# Shaping a minibinder against ribosomal protein bL25

Let's begin with the surface our binder covers: a stretch of beta strands and loops, mixing aromatic, aliphatic and charged side chains, on the large ribosomal subunit protein bL25 from Desulfovibrionaceae.

Here is the target: MKEQVSLTVRARDAKGKGPNRRMRAEKLIPGIYYDDKGQNIPVVVEDLPFRKAYKKVGSSRVFDLVIDQEGQTQTHPSLIWVVQNHPWKNQVDHVDFYGVDPKKPIHVHVLVEITGKAKGVAVGGKLEIHRETIEVVCLPADIPDKIVIDVTELAMGQHIDVKTLAMPQGVKAVFDQNYAIVGVINPAAEGEEEGAAGK

And here is the 87-residue starting binder: GYEKYRPFRFYVYQPGGSPPEPVIVYVPKGKFERFEELSKKVAKENFEKAKKVSPDAPPSEILKLRREARKEALERLKKILKKLEKE

Structure prediction before any mutation:
């Protein structure tokens, strides 16, 4: 049985009446909730509860976002959609939450993880990763954490394209051109062409 | 440089059921409320157009419509900024 993750946030004044005093005093993170019904609710969340929830659900697992608005609470199945981190501190500067309908497919970008040692690399080829994410369509519950691509059998001059990539059950790739995700190039042929074009 | 610009987050609703894409528009501080008010019509029309497109539509159609939606929204926001800078 899956553990249900819940995170409580407070609605905040959208009019920008200066910084929220609690954010300054209590390490609060400003954020926003939005959904496919046109709702936009500015929120604030406590740093520690947010980090605990994010560790469990990342950006790919639906959880219950509880929004407290003037003492009245509403629960929204949501994703942690965008996390804006401070560039050099371990600090979250802003969070976007996206409210989902569990019964409607959504389009999301899923991380690619490369595994294995390609045959082509063993004989002098160079592995090139062209895409770090793949856009997919699936129900919110079916969003994978990552798409694992084993490149072990990938020979010199070969690549793996999005159209032929095996997807987890319930997940389809979204593309209008059959782009390459990862391949093995021949540096001798690339060097030869690169030298000839050398501008 | 010039004075104080405030970041305004505008959410571009994506045809085909994707979560909205946030974009940041830097707005002169004295014009922020006026920009926000004028941007509401852009947001409403963007949302209504995006909602008409089924997630089950062909991927090439969805991707084309997303590019068009983003382009249209940004062009309209840019026009609002130019109008307000003239005021």
């Amino acid at each position: 049985m899956k553990e249900q993750v819940s995170l409580t946030v407070r609605a905040r004044d959208a009019k920008g009446k200066g910084p929220n005093r609690r954010m300054r005093a209590e390490k609060l993170i400003p954020g926003i909730y939005y959904d496919d019904k046109g709702q936009n609710i500015p929120v604030v969340v406590e740093d520690l509860p947010f980090r605990k929830a994010y560790k469990k659900v990342g950006s790919s697992r639906v959880f219950d976002l509880v929004i407290d608005q003037e003492g009245q609470t509403q629960t929204h199945p949501s994703l942690i959609w965008v996390v804006q981190n401070h560039p050099w501190k371990n600090q979250v500067d802003h969070v976007d939450f996206y409210g989902v309908d569990p019964k409607k497919p959504i389009h999301v970008h899923v991380l690619v993880e490369i595994t294995g040692k390609a045959k082509g690399v063993a004989v002098g080829g160079k592995l090139e990763i062209h895409r770090e994410t793949i856009e997919v369509v699936c129900l919110p519950a079916d969003i994978p954490d990552k798409i694992v691509i084993d490149v072990t059998e990938l020979a010199m001059g070969q690549h793996i394209d999005v159209k032929t990539l095996a997807m987890p059950q319930g997940v389809k790739a979204v593309f209008d051109q059959n782009y390459a995700i990862v391949g093995v190039i021949n540096p001798a042929a690339e060097g030869e062409e690169e030298g000839a074009a050398g501008k | 440089g010039y004075e104080k610009y405030r970041p305004f987050r505008f959410y571009v609703y994506q045809p085909g059921g994707s979560p909205p894409e946030p974009v940041i528009v830097y707005v002169p501080k004295g014009k922020f409320e006026r920009f926000e008010e004028l941007s509401k019509k852009v947001a409403k029309e963007n949302f209504e157009k995006a909602k008409k497109v089924s997630p089950d539509a062909p991927p090439s159609e969805i991707l084309k419509l997303r590019r068009e939606a983003r382009k249209e929204a940004l062009e309209r926001l840019k026009k609002i900024l130019k109008k307000l800078e003239k005021e």

Every structure and binding effect here is a computed prediction, and none is an experimental finding. Mutations are always in the binder. We compare each design with the baseline, the best so far, and carry forward only improvements.

## p.Arg9Glu/p.Phe47Pro

We start by changing Arg9 in the first strand and Phe47 in the first helix. The starting binder has no reliable placement, so their contacts are unknown. The pair may render the binder less potent, the model predicts. Placement stays uncertain, so contacts explain nothing, though proline could disturb the helix.

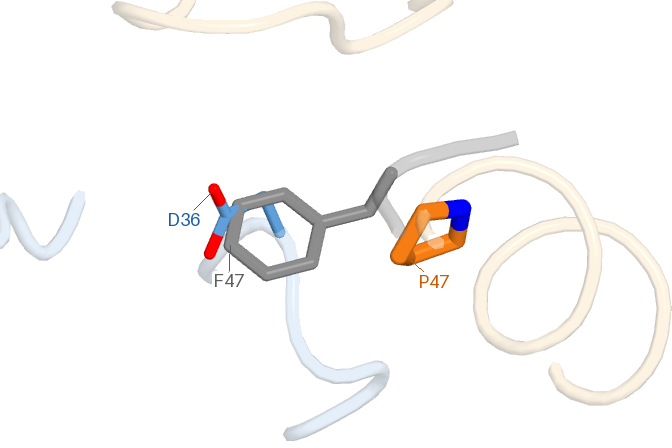
Here is p.Phe47Pro near target Asp36, the old binder laid onto the new pose, with the old side chain gray, the new one orange and target residues blue. The close-ups each come from a single predicted structure, whose polar contacts are dashed; only those that persist from model to model count as bonds in the text.

## p.Ser18Arg

Next, loop residue Ser18, also without known partners, becomes arginine. Predicted binding improves. We now have a credible complex, with Arg18 lying against target His107 and His109 and hydrogen bonding to the latter. Its long, polar side chain probably reaches where serine cannot. This becomes the baseline.

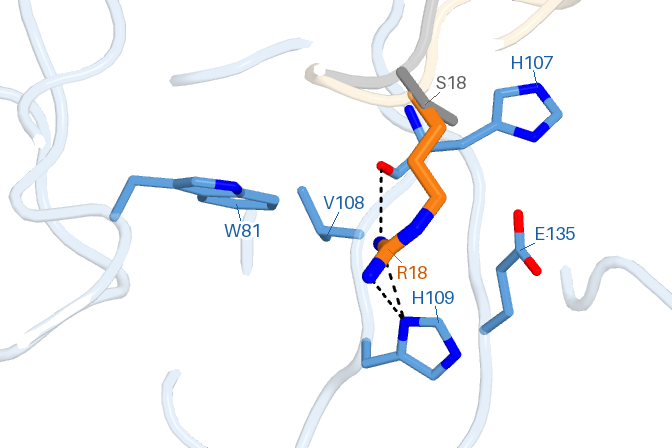
We see p.Ser18Arg with target Trp81, His107, His109 and Glu135.

## p.Arg6Lys/p.Arg18Gln

Now we replace Arg18, beside those histidines, and Arg6, a strand residue resting against the like-charged target Lys17. This leaves the modelled hold looser. The binder no longer settles anywhere convincingly. Glutamine may be too short to stand in for arginine, but either mutation could be responsible.

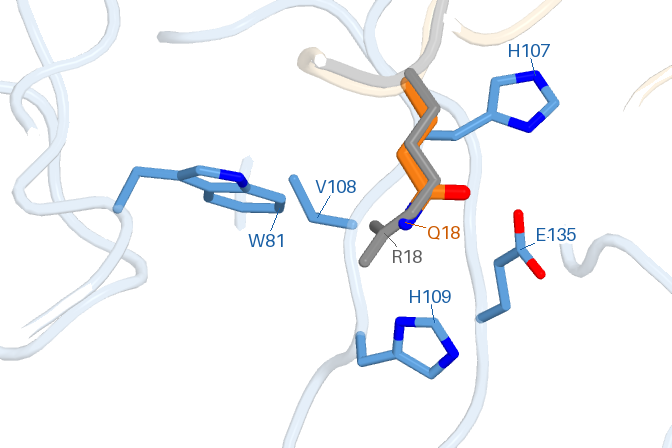
This is p.Arg18Gln with target His107, His109 and Glu135.

## p.Ile62Pro/p.Leu63Ala

In the second helix, Ile62 grazes target His107, while Leu63 rests on target Phe175 and Asp176. Swapping them for proline and alanine is expected to make a less potent binder. The docking becomes uncertain. A kinked helix and lost nonpolar bulk are both plausible causes.

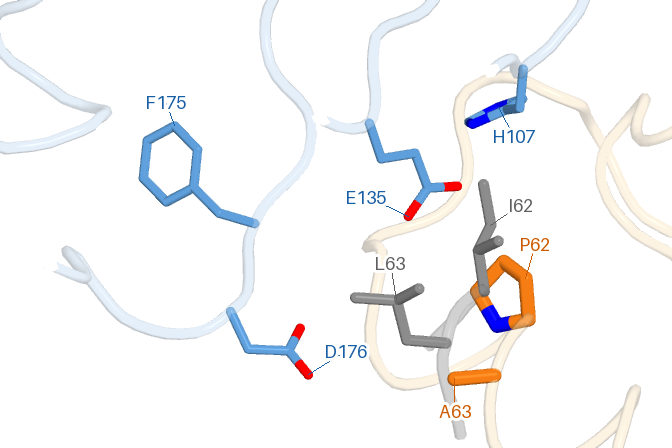
Here is p.Ile62Pro/p.Leu63Ala with target His107, Phe175 and Asp176.

## p.Arg18Gly/p.Glu33Lys

Here glycine replaces Arg18, the partner of target His107 and His109, and lysine replaces Glu33, a first-helix residue with no lasting target contact. Computed binding deteriorates sharply, and no dependable pose remains. Losing the arginine is the natural suspect, although the charge reversal may contribute.

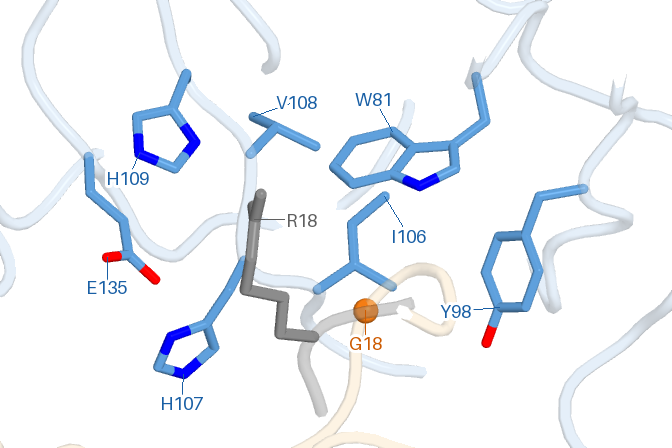
We see p.Arg18Gly with target Trp81, His107 and His109.

## p.Pro20Val

Pro20, in the same loop as Arg18, lies against target Tyr34 and Tyr98. Valine leaves the predicted hold far looser, and the model cannot place the binder with confidence. Valine is nonpolar too, so the likely loss is proline's ring, which restrains the backbone and fits well against aromatic faces.

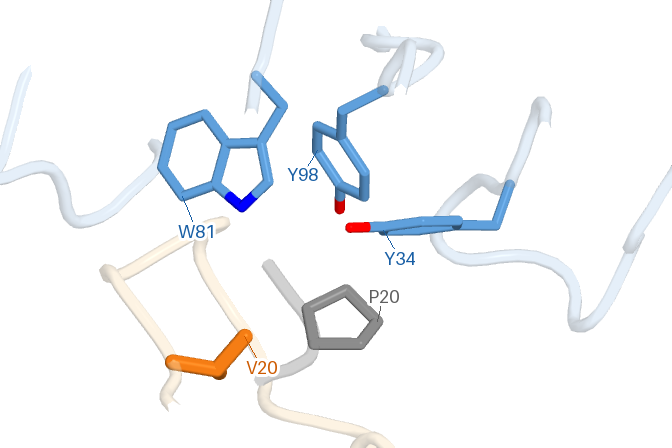
This is p.Pro20Val, laid onto the earlier pose, with target Tyr34, Trp81 and Tyr98.

## p.Arg9His

Arg9 hydrogen bonds to target Gln84, leans on His94 and forms a salt bridge with Asp96. Histidine may render the binder about equally potent, by prediction. It keeps the Gln84 and His94 contacts without the bridge, which therefore seems dispensable. Elsewhere, the binder's loop loses hydrogen bonds to target His107 and His109, perhaps offset by Arg18 pairing with target Glu135 and Pro59 meeting target Val174 and Phe175. We keep Arg9.

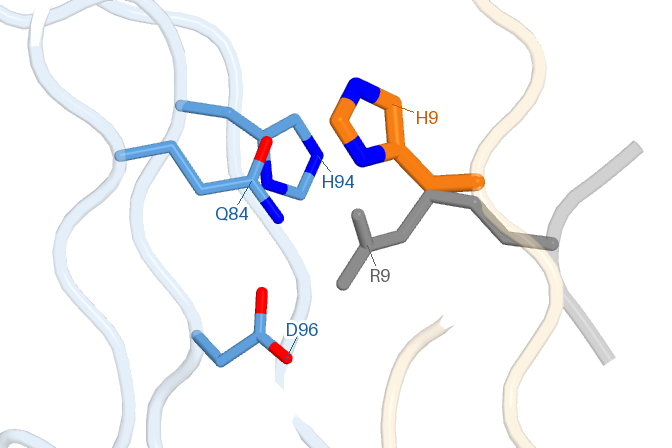
Here is p.Arg9His with target Gln84, His94 and Asp96.

## p.Tyr13Trp

Loop residue Tyr13 hydrogen bonds to the backbone of target Asp35. With tryptophan, modelled binding improves. The larger ring spreads over target Tyr34, Asp35, Asp36 and Tyr98, and that coverage probably outweighs the lost bond. Arg18 also reaches target Trp81, while Phe47 and Arg66 stop packing against target Lys37 and His107, respectively. Trp13 joins the baseline.

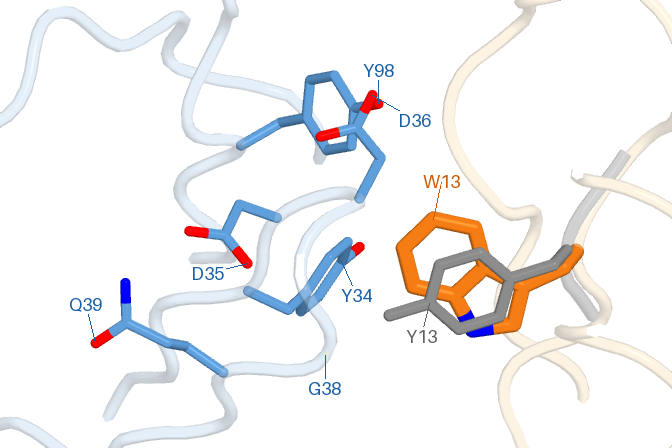
We see p.Tyr13Trp with target Tyr34, Asp35, Asp36 and Tyr98.

## p.Tyr11Leu/p.Ser60Leu

Two positions now become leucine: Tyr11, a strand residue against target Ile32 and Tyr34, and Ser60, which brushes target Asp176 from the second helix. This leaves the computed hold much tighter. Leu11 keeps only Tyr34, and Leu60 settles against Asp176. Leucine may fit the strand site more comfortably, or support the helix better than serine; we cannot divide the credit. Both go forward.

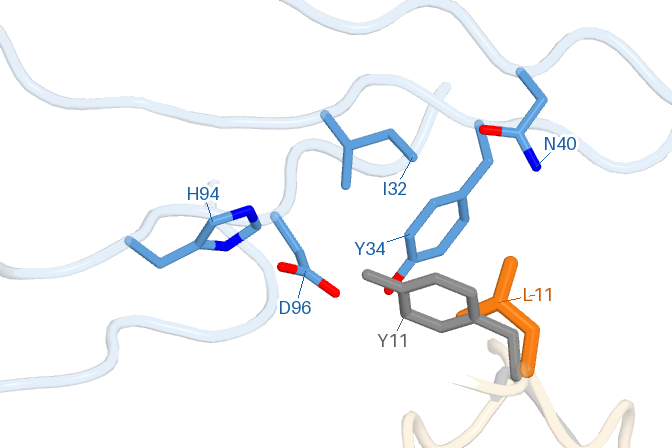
This is p.Tyr11Leu with target Ile32, Tyr34 and Asn40.

## p.Pro19Asn/p.Lys51Glu

Loop residue Pro19 nestles among target Trp81, Tyr98 and Ile106, and Lys51, in the first helix, hydrogen bonds to the backbone of target Asp36. Asparagine and glutamate here are predicted to make the binder far less potent. No trustworthy complex emerges. A polar group in a nonpolar pocket could explain this, as could an acid beside Asp36.

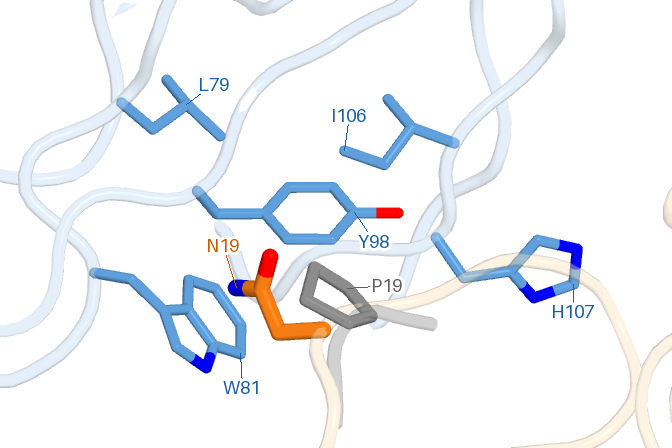
Here is p.Pro19Asn, laid onto the earlier pose, with target Trp81, Tyr98 and Ile106.

## p.Leu11Ile

Now Leu11, resting on target Tyr34, becomes its isomer. Predicted binding deteriorates greatly. Ile11 still touches Tyr34, but the binder shifts: Trp13 trades target Asp36 and Tyr98 for Gly38, and Gly16 loses its bond to target His107, although Arg18 gains bonds to target His107 and Glu135. Branching next to the backbone, which neither leucine nor tyrosine has, may force that shift.

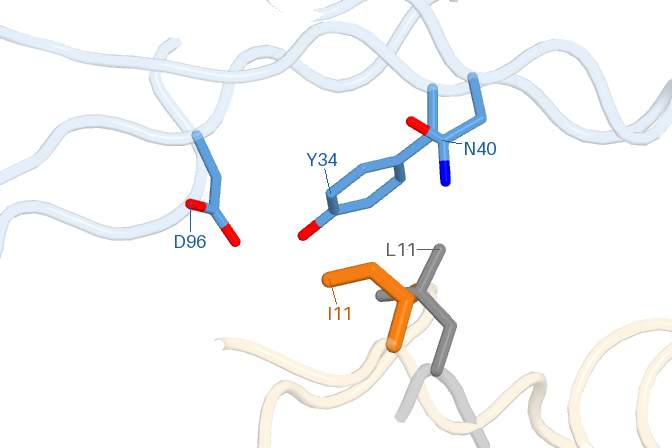
We see p.Leu11Ile with target Tyr34, Asn40 and Asp96.

## p.Pro22Ala

Pro22, in the second strand, sits against target Val82. Alanine leaves the expected hold much looser. It loses Val82 and only skims target Asp96. Proline probably supplies both a nonpolar contact and stiffness where the loop ends.

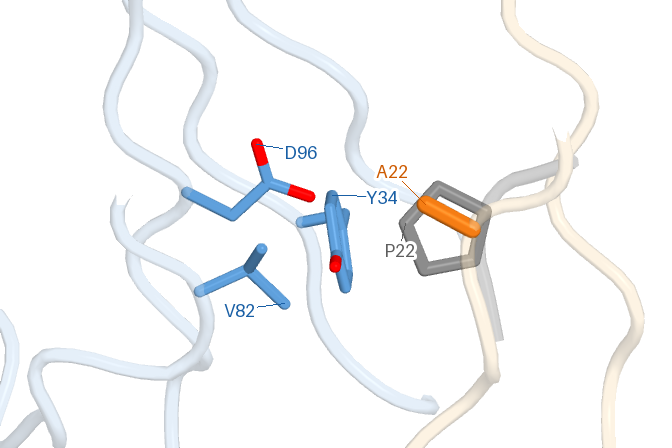
This is p.Pro22Ala with target Tyr34, Val82 and Asp96.

## p.Gly16Met

Loop residue Gly16 hydrogen bonds through its backbone to target His107. Methionine may render the binder far less potent, according to the model, which loses any clear placement. The loop may need glycine's backbone freedom, or lack room for a side chain.

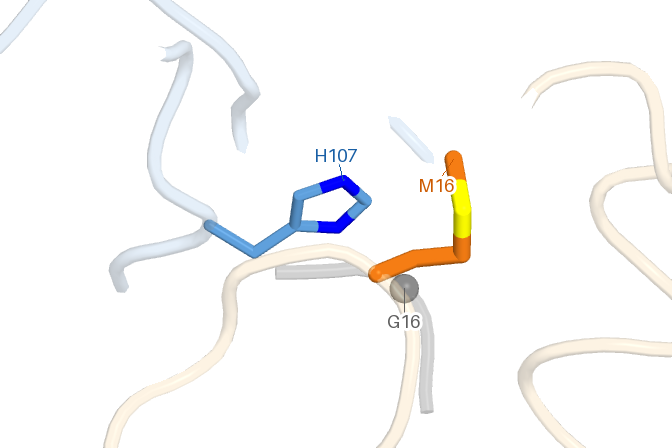
Here is p.Gly16Met with target His107.

## p.Gly16His/p.Pro20Val

This design replaces Gly16, bonded to target His107, and Pro20, which lies on target Tyr34 and Tyr98 and bonds through its backbone to Trp81. Computed binding deteriorates severely, leaving no convincing pose. Valine was already costly alone, so we learn little about histidine itself.

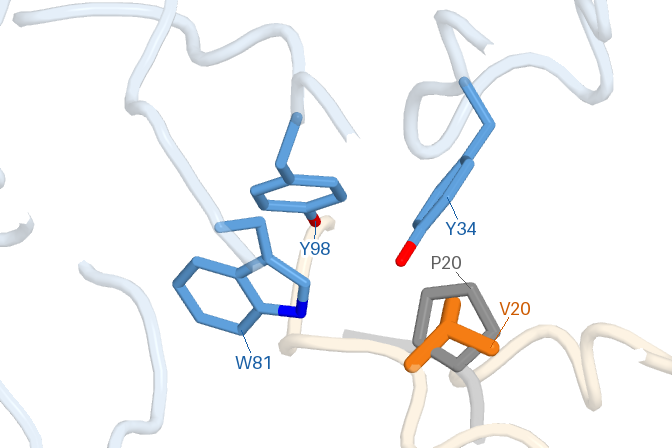
We see p.Pro20Val with target Tyr34, Trp81 and Tyr98.

## p.Leu63Gly

Leu63, against target Phe175 and Asp176, now loses its side chain altogether. That leaves the modelled hold far looser. Gly63 has no stable partner; Trp13 lets go of target Tyr98, and Gly16 and Gly17 release target His107, though Arg18 pairs with target Glu135. Leucine's bulk seems to brace the wider interface, and glycine may also weaken the helix.

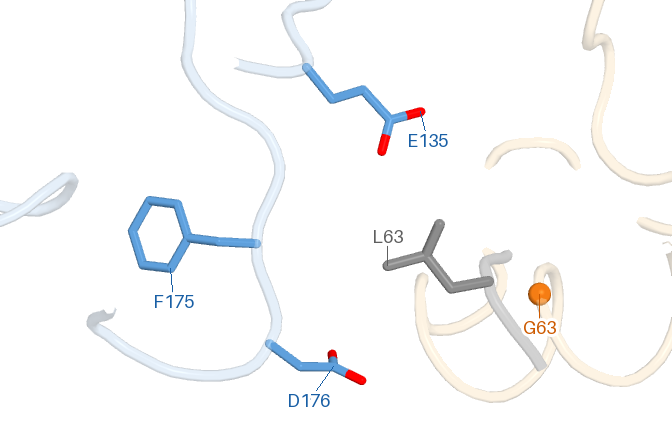
This is p.Leu63Gly with target Glu135, Phe175 and Asp176.

## p.Lys51Ile/p.Asp56Asn

We change Lys51, bonded to the backbone of target Asp36, along with Asp56, a loop residue grazing target Pro105. Isoleucine and asparagine are expected to render the binder more potent. Ile51 only brushes Asp36, and Asn56 remains as lightly engaged as its predecessor, so the contacts do not explain the gain. Both enter the baseline.

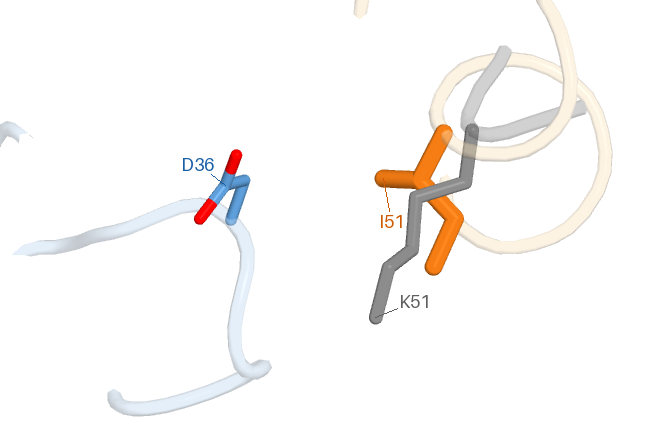
Here is p.Lys51Ile with target Asp36.

## p.Arg9Glu

Arg9, with its hydrogen bond to target Gln84 and salt bridge to Asp96, now becomes glutamate on its own. Predicted binding deteriorates sharply. Both interactions vanish and Glu9 sits close to Asp96, although Ile62 gains contact with target His107. Since histidine was tolerated, repulsion or the lost Gln84 bond is a likelier cause than the missing bridge alone.

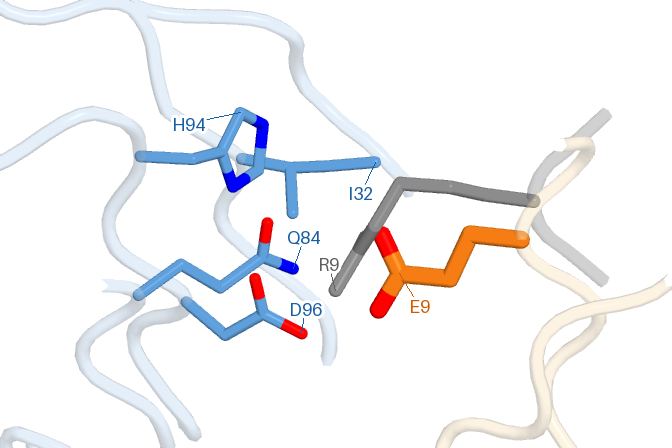
We see p.Arg9Glu with target Gln84, His94 and Asp96.

## p.Arg18Leu/p.Pro19Tyr

Here we replace Arg18, bonded to target His109, and Pro19, tucked among target Trp81, Tyr98 and Ile106. The pair leaves the computed hold much looser. The binder docks differently: Leu18 finds no lasting partner, while Tyr19 meets target Asp93 and hydrogen bonds to target Arg24. Tyrosine may overfill the pocket, and leucine cannot supply arginine's hydrogen bond.

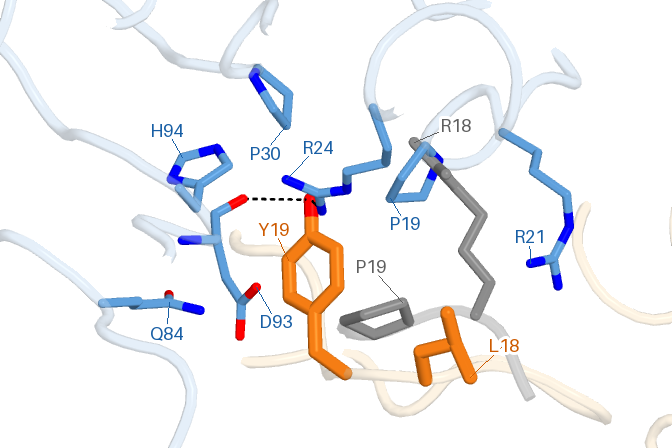
This is p.Arg18Leu/p.Pro19Tyr, the old binder laid onto the new pose, with target Arg24, Asp93 and His94.

## What this target wants

Our best design carries p.Tyr11Leu/p.Tyr13Trp/p.Ser18Arg/p.Lys51Ile/p.Asp56Asn/p.Ser60Leu. It has a confidently modelled interface and is predicted to bind far better than the start.

Its sequence is: GYEKYRPFRFLVWQPGGRPPEPVIVYVPKGKFERFEELSKKVAKENFEKAIKVSPNAPPLEILKLRREARKEALERLKKILKKLEKE

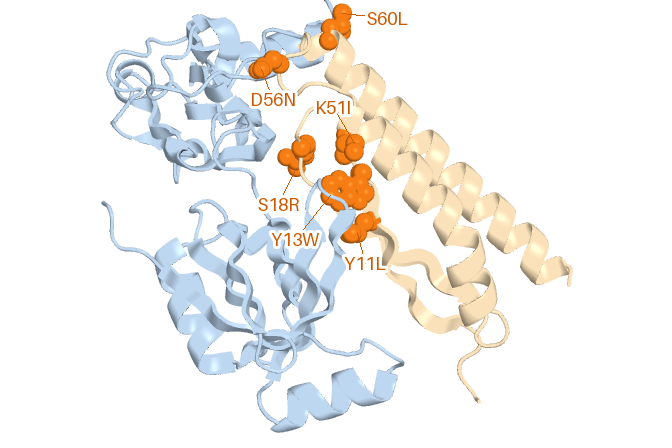
Here is the whole final complex, target pale blue and binder pale orange, with side chains that differ from the start as orange spheres.

The predictions favor a binder built around one loop. Gly16 and Gly17 offer their backbone to target His107, and Arg18 gives target His109 a long, hydrogen-bonding partner. Pro19 and Pro20 fit compact rings against the patch formed by target Tyr34, Trp81, Tyr98 and Ile106, while Trp13 lays a broad ring over target Tyr34, Asp36 and Tyr98.

On the binder's strands, they favor Leu11 against target Tyr34, Pro22 against target Val82, and arginine or histidine at position 9, facing target Gln84 and Asp96. In the second helix, they favor Leu63's nonpolar bulk on target Phe175. The binder's Phe47, Pro55, Pro59 and Arg66 complete the modelled interface, though none is tested alone.

What the predictions disfavor is an acid at binder position 9, isoleucine at 11, a bulky side chain at 16, replacing the prolines at 20 and 22, and stripping position 63. Replacements at 19 also fare poorly, though only in paired mutations. Above all, they favor preserving the shape of that loop.